Student: How does a binder cover a patch of greasy and aromatic side chains while accommodating the glutamines and arginines around it? That is the problem posed by this mostly helical site on a VapC family toxin, from a type II toxin-antitoxin system of Undibacterium.

The target is: MSEVVVIDAGVALAWFIDPPGERKDYALSVLRAFQKQQITFIVPDIFFVEVPYALLKAKNKGLISESTVAQAARFIDVMTTDIVPSSYSIEESINRAVRWELKAYDATYFDLAVRMDVPLAAIDKDLVNKARKFSVPIWEPAQATKSKK

The starting minibinder, of 64 residues, is: NEEEEKKKEEKELLELMIDILKNRFKRFLEKVKEGDDNSEESKKRKKKFEELLQSFTEELKKLN

The two are predicted to dock like this:
């Protein structure tokens, strides 16, 4: 049985936009766990606005090519298994951001992990710190984290 | 050196993505067969899988 994990847009983006080494290793570990059928992903609907925005921004800065944008979009579409609708209320979006002390879009991922009682896969330090503060599990690979430097 | 290590990491990522795509494609084909799905949407999705897998495979060849 696969473990259900909420995936932050930053993790999926790290597969295609070259992050610093530790963040890339974590993002790859998430992808390997998926390959091994140890996890499946859920995402909020805002993921499908946030990921295209970030890919196009990286292209416009010259960090990735237009062909890479197309490949990333198609691959991520194949990877996404379940989409959980977000609230379409401005008030609820503000309340989640205030509750979790996060930016509005980060709070949406965080709140989904809390509501579904599942781990969050994230590499953003503010999101990870808030997960620690509020005792929301951050997904970790089974083999690597305990022996790491 | 860093250039050689970066190429190795890129190769590993492409290989991982290709394996994922192959497994997802296999499951997709099984569902199409089991559900007797001959819809235009299903045929279009099959073509997208094939094109994506070919694209990643070609990029992997460039690294050798």
């Amino acid at each position: 049985m696969s473990e259900v994990v909420v995936i932050d847009a930053g993790v999926a983006l790290a597969w295609f936009i070259d992050p610093p080494g530790e963040r890339k290793d974590y993002a790859l570990s998430v992808l390997r766990a998926f390959q091994k059928q140890q996890i499946t992903f859920i995402v909020p609907d805002i993921f499908f606005v946030e990921v295209p925005y970030a890919l196009l921004k990286a292209k416009n800065k010259g960090l990735i090519s237009e062909s890479t944008v197309a490949q990333a979009a198609r691959f991520i579409d194949v990877m996404t298994t379940d989409i959980v609708p977000s609230s379409y209320s401005i008030e609820e979006s503000i309340n989640r951001a205030v509750r979790w002390e996060l930016k509005a879009y980060d709070a949406t991922y965080f709140d989904l992990a809390v509501r579904m009682d599942v781990p969050l896969a994230a590499i953003d330090k503010d999101l990870v710190n808030k997960a620690r503060k509020f005792s929301v599990p951050i997904w970790e690979p089974a083999q690597a984290t305990k022996s790491k430097k | 050196n860093e250039e050689e290590e970066k190429k190795k990491e890129e190769k590993e990522l492409l290989e991982l993505m290709i394996d994922i795509l192959k497994n997802r494609f296999k499951r997709f084909l099984e569902k199409v067969k089991e559900g007797d799905d001959n819809s235009e949407e299903s045929k279009k999705r099959k073509k997208k899988f094939e094109e994506l897998l070919q694209s990643f495979t070609e990029e992997l060849k460039k690294l050798n």

Tutor: All the structures and outcomes here are computed, and none is measured. At the start, the binder's first helix lays Leu13, Leu16, Met17, Ile20 and Leu21 across a surface that includes target Leu28, Leu31, Phe75 and Val78. Its second helix meets target Gln71, Arg74, Phe75 and Val78. Each variant is compared with the template, meaning the best design so far.

Student: Is binding increased, decreased or unchanged by p.Glu59Gln?

Tutor: Essentially unchanged in the prediction, so the template stays. On the binder's second helix, Glu59 only grazes target Gln71. Glutamine removes the charge and forms a hydrogen bond there, while binder Leu13 gains contact with target Trp15, but these bring no clear benefit.

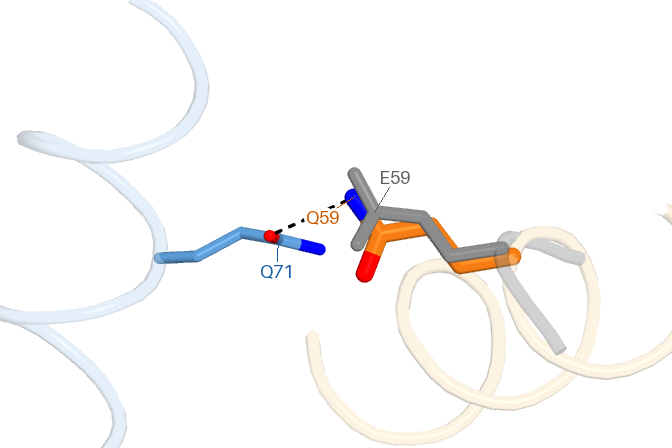
The p.Glu59Gln edit beside target Gln71, with the old side chain gray, the new one orange and target residues blue. Only one of the repeated predictions is pictured each time, with dashes for its possible hydrogen bonds; the description keeps to bonds found in a majority of the models.

Student: What happens to binding when the binder carries p.Leu16Trp?

Tutor: It is predicted to deteriorate. Binder Leu16, on the first helix, rests against target Leu31, Arg32 and Gln35. With tryptophan, the binder cannot be placed reliably. The double ring may be too bulky for that spot.

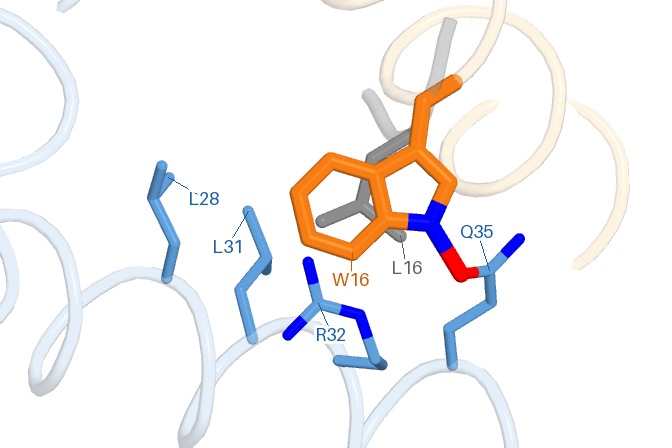
The p.Leu16Trp edit with target Leu28, Leu31, Arg32 and Gln35.

Student: Will p.Arg24Trp let the binder engage the target more strongly?

Tutor: No, about as strongly, as modelled. Arg24, on the binder's first helix, leans on target Val78 and hydrogen bonds to its backbone. Tryptophan keeps the packing without the bond, and binder Ile20 loses target Met79. That bond looks dispensable, but the edit is not kept.

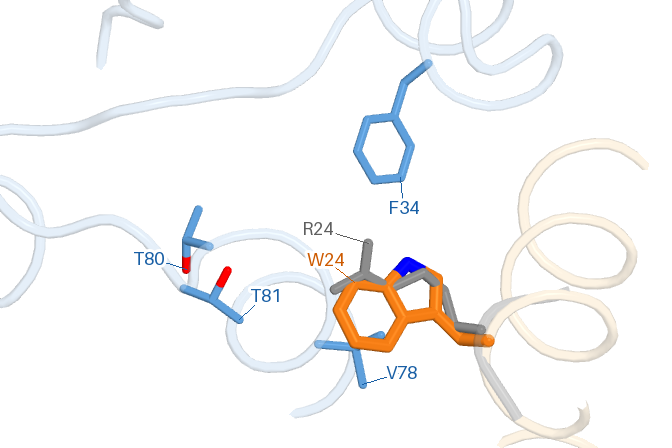
The p.Arg24Trp edit with target Phe34, Val78, Thr80 and Thr81.

Student: How does p.Glu59His stack up against the template?

Tutor: Ahead of it on predicted binding, so it becomes the template. Histidine hydrogen bonds to target Gln71, and the backbone of binder Ser55 now does too, although binder Leu13 and Ile20 lose target Leu28 and Met79, respectively. Glutamine also bonds from position 59 without helping, so the ring's shape or the added backbone bond may make the difference.

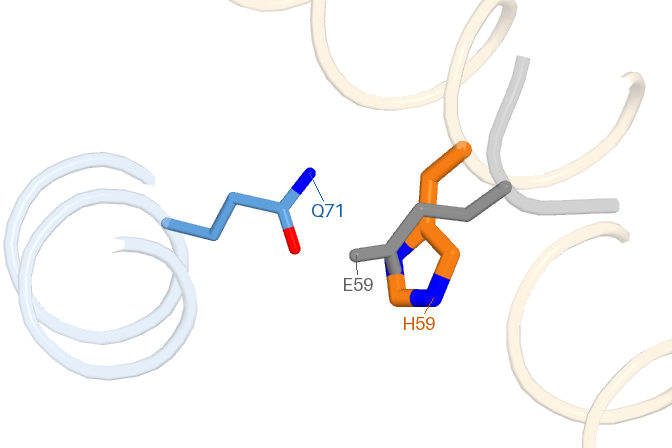
The p.Glu59His edit beside target Gln71.

Student: With p.Lys48Phe, does the binder become less sticky toward the target?

Tutor: No, it is predicted to become stickier, and the edit is carried forward. Lys48, on the binder's second helix, has no stable target partner, whereas phenylalanine lies against target Arg74 and Val78. Binder Arg24 loses a contact with target Phe34. The new ring plausibly extends the buried surface, covering both the valine and the arginine's hydrocarbon stem.

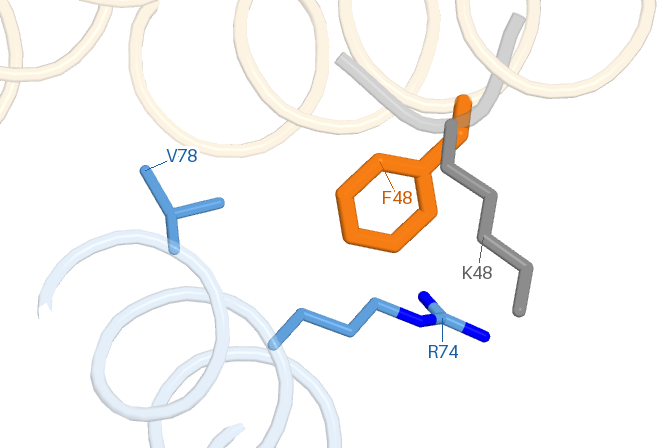
The p.Lys48Phe edit with target Arg74 and Val78.

Student: Would p.Leu21Ala leave the binder binding any differently from the template?

Tutor: Yes, far more weakly, by prediction. From the first helix, binder Leu21 reaches target Phe75 and Val78. Alanine holds neither, and binder Met17 loses target Leu31. A lone methyl group probably leaves a gap in the hydrophobic interface.

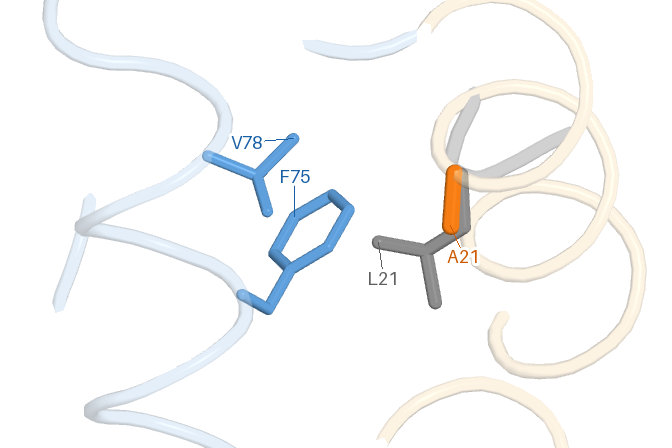
The p.Leu21Ala edit with target Phe75 and Val78.

Student: How would you classify the effect of p.Leu21Arg on binding?

Tutor: Greatly decreased in the prediction. Leucine's packing against target Phe75 and Val78 gives way to a complex too uncertain to interpret. Arginine has ample length, but burying its charge against nonpolar groups is probably costly.

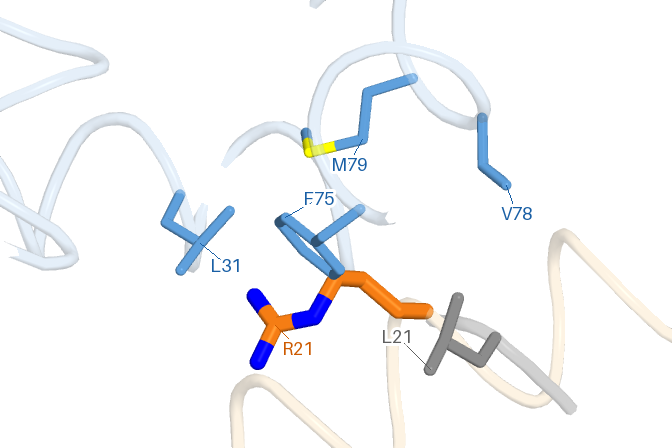
The p.Leu21Arg variant laid onto the template's pose, with target Leu31, Phe75, Val78 and Met79.

Student: What becomes of binding with p.Ile20Phe?

Tutor: It is expected to deteriorate. Ile20, on the binder's first helix, nestles among target Leu31, Phe34, Gln35 and Phe75. Phenylalanine trades target Leu31 and Gln35 for Val78 and Met79. Binder Asp19 also loses its hydrogen bond to target Gln35, and binder Glu9 nears the similarly charged target Asp25. The larger ring may shift how the helix sits.

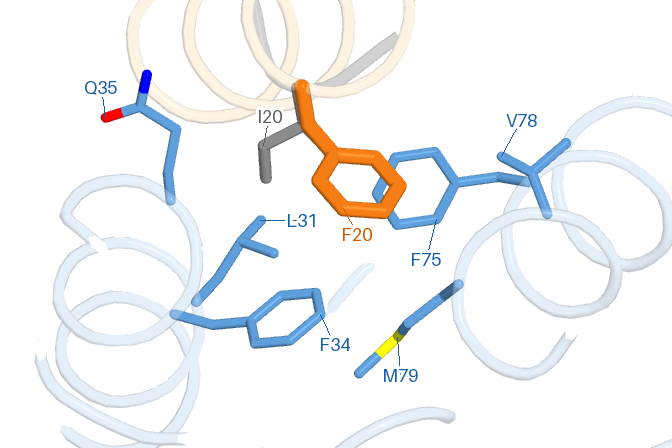
The p.Ile20Phe edit with target Leu31, Phe34, Gln35, Phe75, Val78 and Met79.

Student: Will p.Leu52Tyr give the binder a stronger hold?

Tutor: No, a much weaker one, as computed. Binder Leu52, on the second helix, contacts target Arg74, and tyrosine adds target Val78. However, binder Phe48 loses both of those partners, and binder Ser55 loses its backbone bond to target Gln71. Tyrosine seems to crowd out a useful neighbour.

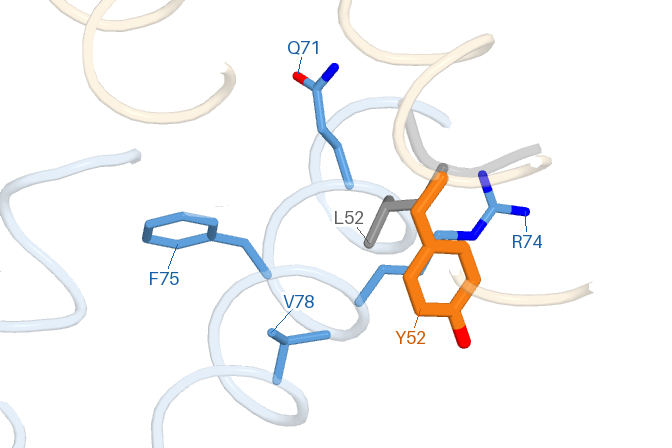
The p.Leu52Tyr edit with target Gln71, Arg74, Phe75 and Val78.

Student: Where does p.Arg24Ala stand against the template?

Tutor: Ahead on predicted binding, and the template takes the edit. Binder Arg24 rests on target Val78, which alanine only brushes. The contacts do not explain the gain.

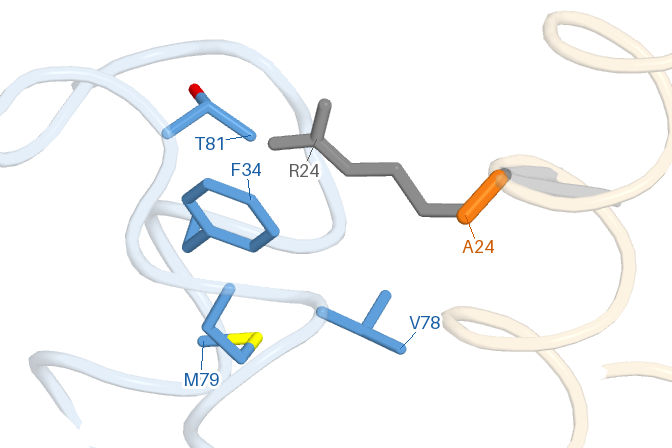
The p.Arg24Ala edit with target Phe34, Val78, Met79 and Thr81.

Student: Does p.Leu21Met make the binder less sticky?

Tutor: Yes, less sticky in the prediction. Methionine keeps leucine's contact with target Phe75 but lets go of Val78. Both side chains are hydrophobic, so in these surroundings leucine's branched shape may simply fit better.

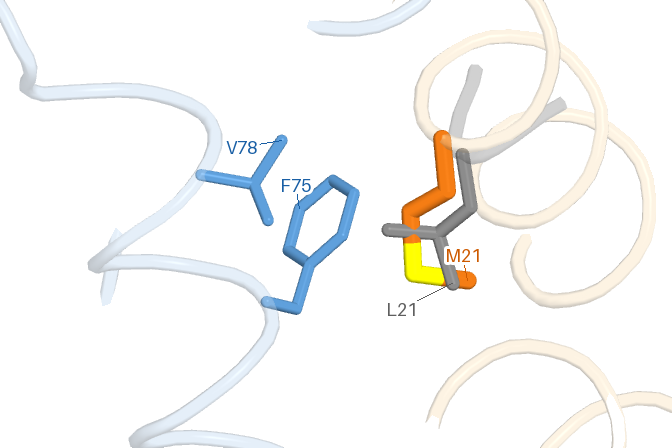
The p.Leu21Met edit with target Phe75 and Val78.

Student: Would combining p.Leu13Glu, p.Leu16His, p.Met17Ala and p.Leu52Ala change binding?

Tutor: Yes, predicted binding is far weaker. In the template, binder Leu13 meets target Leu28, and binder Met17 meets target Trp15, Phe16, Leu31 and Phe75, while binder Leu16 and Leu52 have their earlier partners. The variant has no dependable bound arrangement. Making two hydrophobic residues polar and shortening two others probably removes too much packing, though no single edit can be blamed.

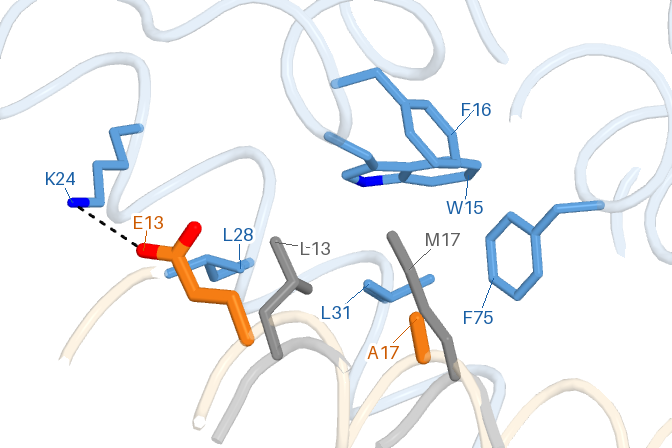
The p.Leu13Glu and p.Met17Ala edits with target Trp15, Phe16, Lys24, Leu28, Leu31 and Phe75.

Student: Does p.Leu52Phe increase binding, decrease it or leave it unchanged?

Tutor: It sharply decreases predicted binding. Phenylalanine keeps target Arg74 and adds Gln71 and Phe75, but binder Ser55 loses its hydrogen bonding to target Gln71, and binder Met17 loses target Trp15. As with tyrosine, the ring may cost its neighbours more than it contributes.

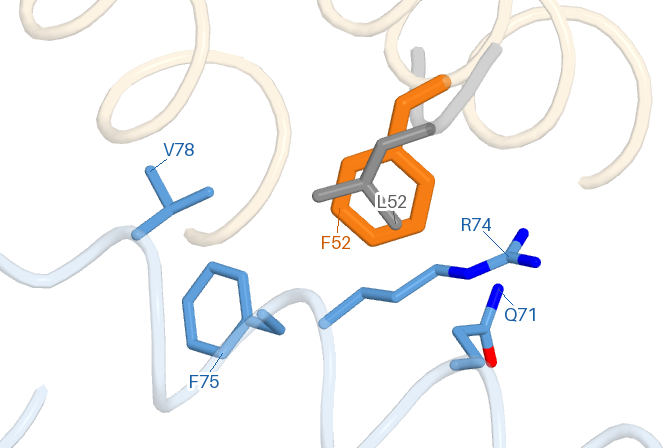
The p.Leu52Phe edit with target Gln71, Arg74, Phe75 and Val78.

Student: What happens when the binder carries p.Asp19Gly, p.Leu21Met, p.Leu52Phe and p.Phe56Leu together?

Tutor: Binding is predicted to improve, and all four enter the template. On the first helix, binder Gly19 gives up aspartate's hydrogen bond to target Gln35, while binder Met21 reaches both target Phe75 and Val78. On the second, binder Phe52 covers target Gln71, Arg74 and Phe75, and binder Leu56 keeps target Gln71 but releases Phe75. Binder Leu13 gains target Phe16, and binder Met17 exchanges target Trp15 and Leu31 for Gln71.

Two of these edits are harmful alone, so context matters. Perhaps shrinking binder position 56 makes room for a ring at 52, but no variant isolates that pairing.

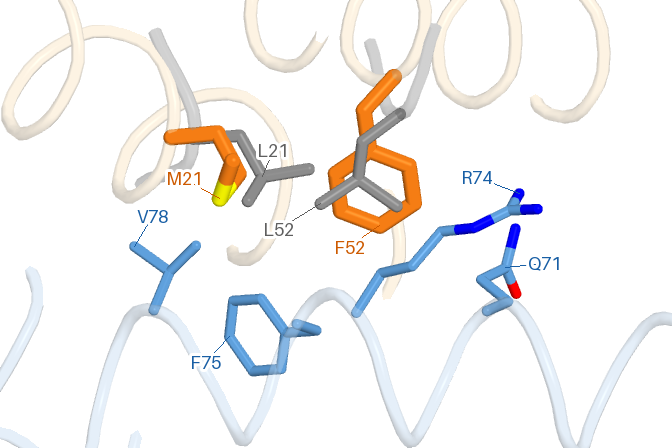
The p.Leu52Phe and p.Leu21Met edits with target Gln71, Arg74, Phe75 and Val78.

Student: Will p.Leu16Phe let the binder engage more strongly?

Tutor: No, far less strongly, as modelled. Phenylalanine meets target Leu31, Arg32 and Gln35 just as leucine does, yet binder Leu13 loses target Leu28, and binder Glu5 and Glu9 come against target Pro20. Together with the tryptophan result, this suggests that bulk here unseats the first helix.

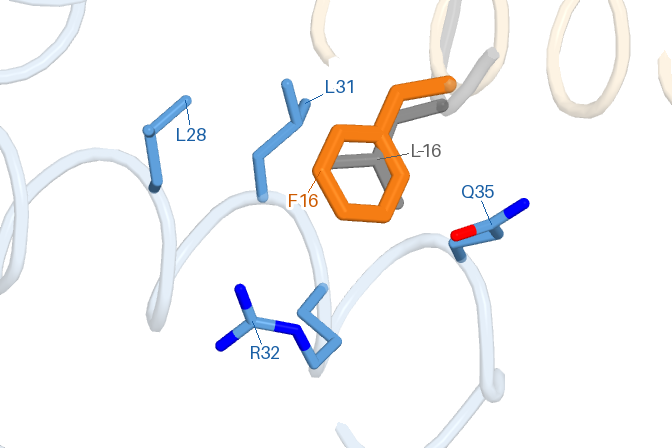
The p.Leu16Phe edit with target Leu28, Leu31, Arg32 and Gln35.

Student: How does p.Lys6Ala compare with the template?

Tutor: Roughly level in predicted binding, so it is not kept. Binder Lys6, early in the first helix, forms a salt bridge with target Asp18 in the starting design but hardly reaches it in this template, which may be why it is expendable. Alanine touches target Pro20 instead, while binder Glu9 nears target Asp25 and binder Leu13 loses target Leu28.

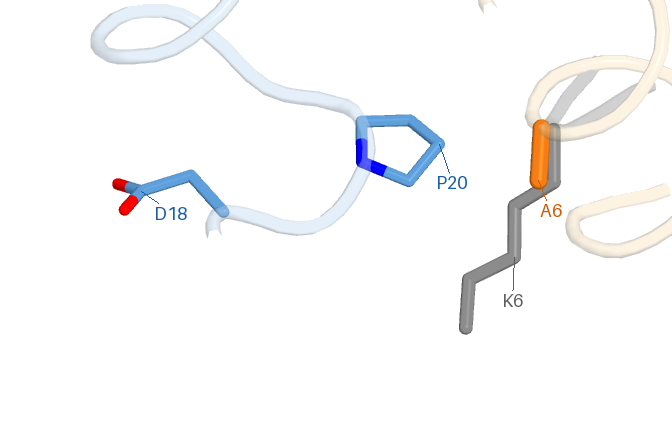
The p.Lys6Ala edit with target Asp18 and Pro20.

Student: Is the binder less sticky with p.Ile20Met?

Tutor: Yes, it is expected to be less sticky. Methionine retains all of isoleucine's partners and adds target Met79, which binder Met21 also gains, so the contacts do not account for the loss. Since phenylalanine also does worse, a compact, branched shape may suit this position.

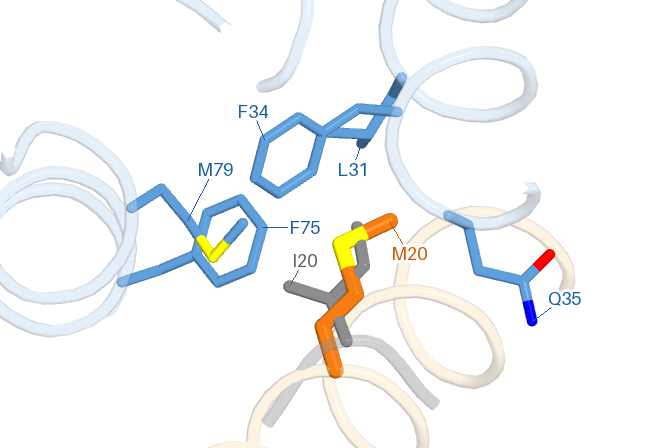
The p.Ile20Met edit with target Leu31, Phe34, Gln35, Phe75 and Met79.

Student: Would a variant with p.Glu9Asn, p.Leu16Tyr, p.Arg45Tyr and p.Phe52Ile bind any differently?

Tutor: Yes, far more weakly in the prediction, with no trustworthy placement on the target. The edits remove binder Glu9's charge near target Asp18, replace second-helix Arg45, which skims target Val78, and alter the well-packed binder positions 16 and 52. Another ring at 16 is a reasonable suspect, but the four effects cannot be separated.

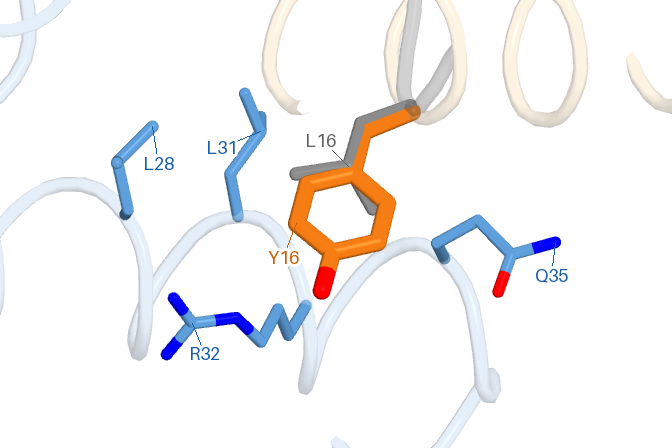
The p.Leu16Tyr edit, with the variant laid onto the template's pose, beside target Leu28, Leu31, Arg32 and Gln35.

Student: Which design is best overall?

Tutor: The one carrying p.Asp19Gly, p.Leu21Met, p.Arg24Ala, p.Lys48Phe, p.Leu52Phe, p.Phe56Leu and p.Glu59His. Its predicted binding is far better than the starting design's, and its interface is modelled with confidence.

Its sequence is: NEEEEKKKEEKELLELMIGIMKNAFKRFLEKVKEGDDNSEESKKRKKFFEEFLQSLTEHLKKLN

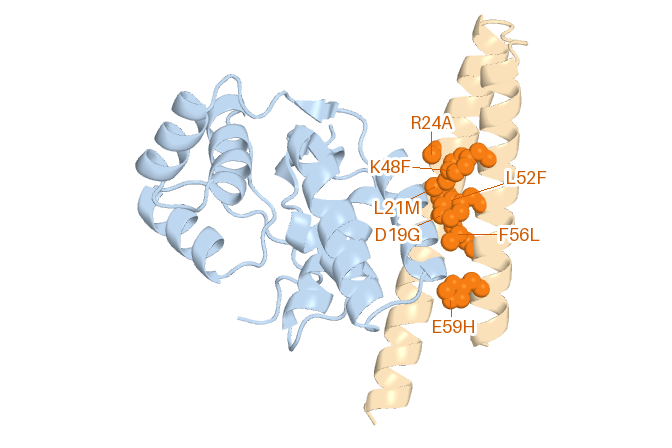
The whole final complex, with the target pale blue, the binder pale orange and side chains that differ from the start as orange spheres.

Student: So what does this target want from a binder?

Tutor: The predictions favor a closely fitted hydrophobic face across both helices. On the first, binder Leu13 and Met17 cover target Trp15, Phe16, Leu28 and Phe75 between them, though neither is tested alone. Branched aliphatic residues are preferred nearby: binder Leu16 against target Leu31, Arg32 and Gln35, and binder Ile20 against target Phe34 and Phe75. Binder position 21 needs a nonpolar chain that reaches target Phe75 and Val78, either leucine or, with suitable neighbours, methionine. Alanine serves well at binder position 24.

On the second helix, the predictions favor binder Phe48 over target Arg74 and Val78, and binder His59 hydrogen bonding to target Gln71. Binder Phe52 is favored only in the company of Gly19, Met21 and Leu56. Beside the hydrophobic face, binder Glu12 forms a salt bridge with target Arg32.

In the binder, the predictions argue against aromatic rings at 16, phenylalanine or methionine at 20, alanine or arginine at 21, a ring added alone at 52, and stripping several hydrophobic residues at once. They favor side chains that fit both the target and their own neighbours over those that merely touch more of the target.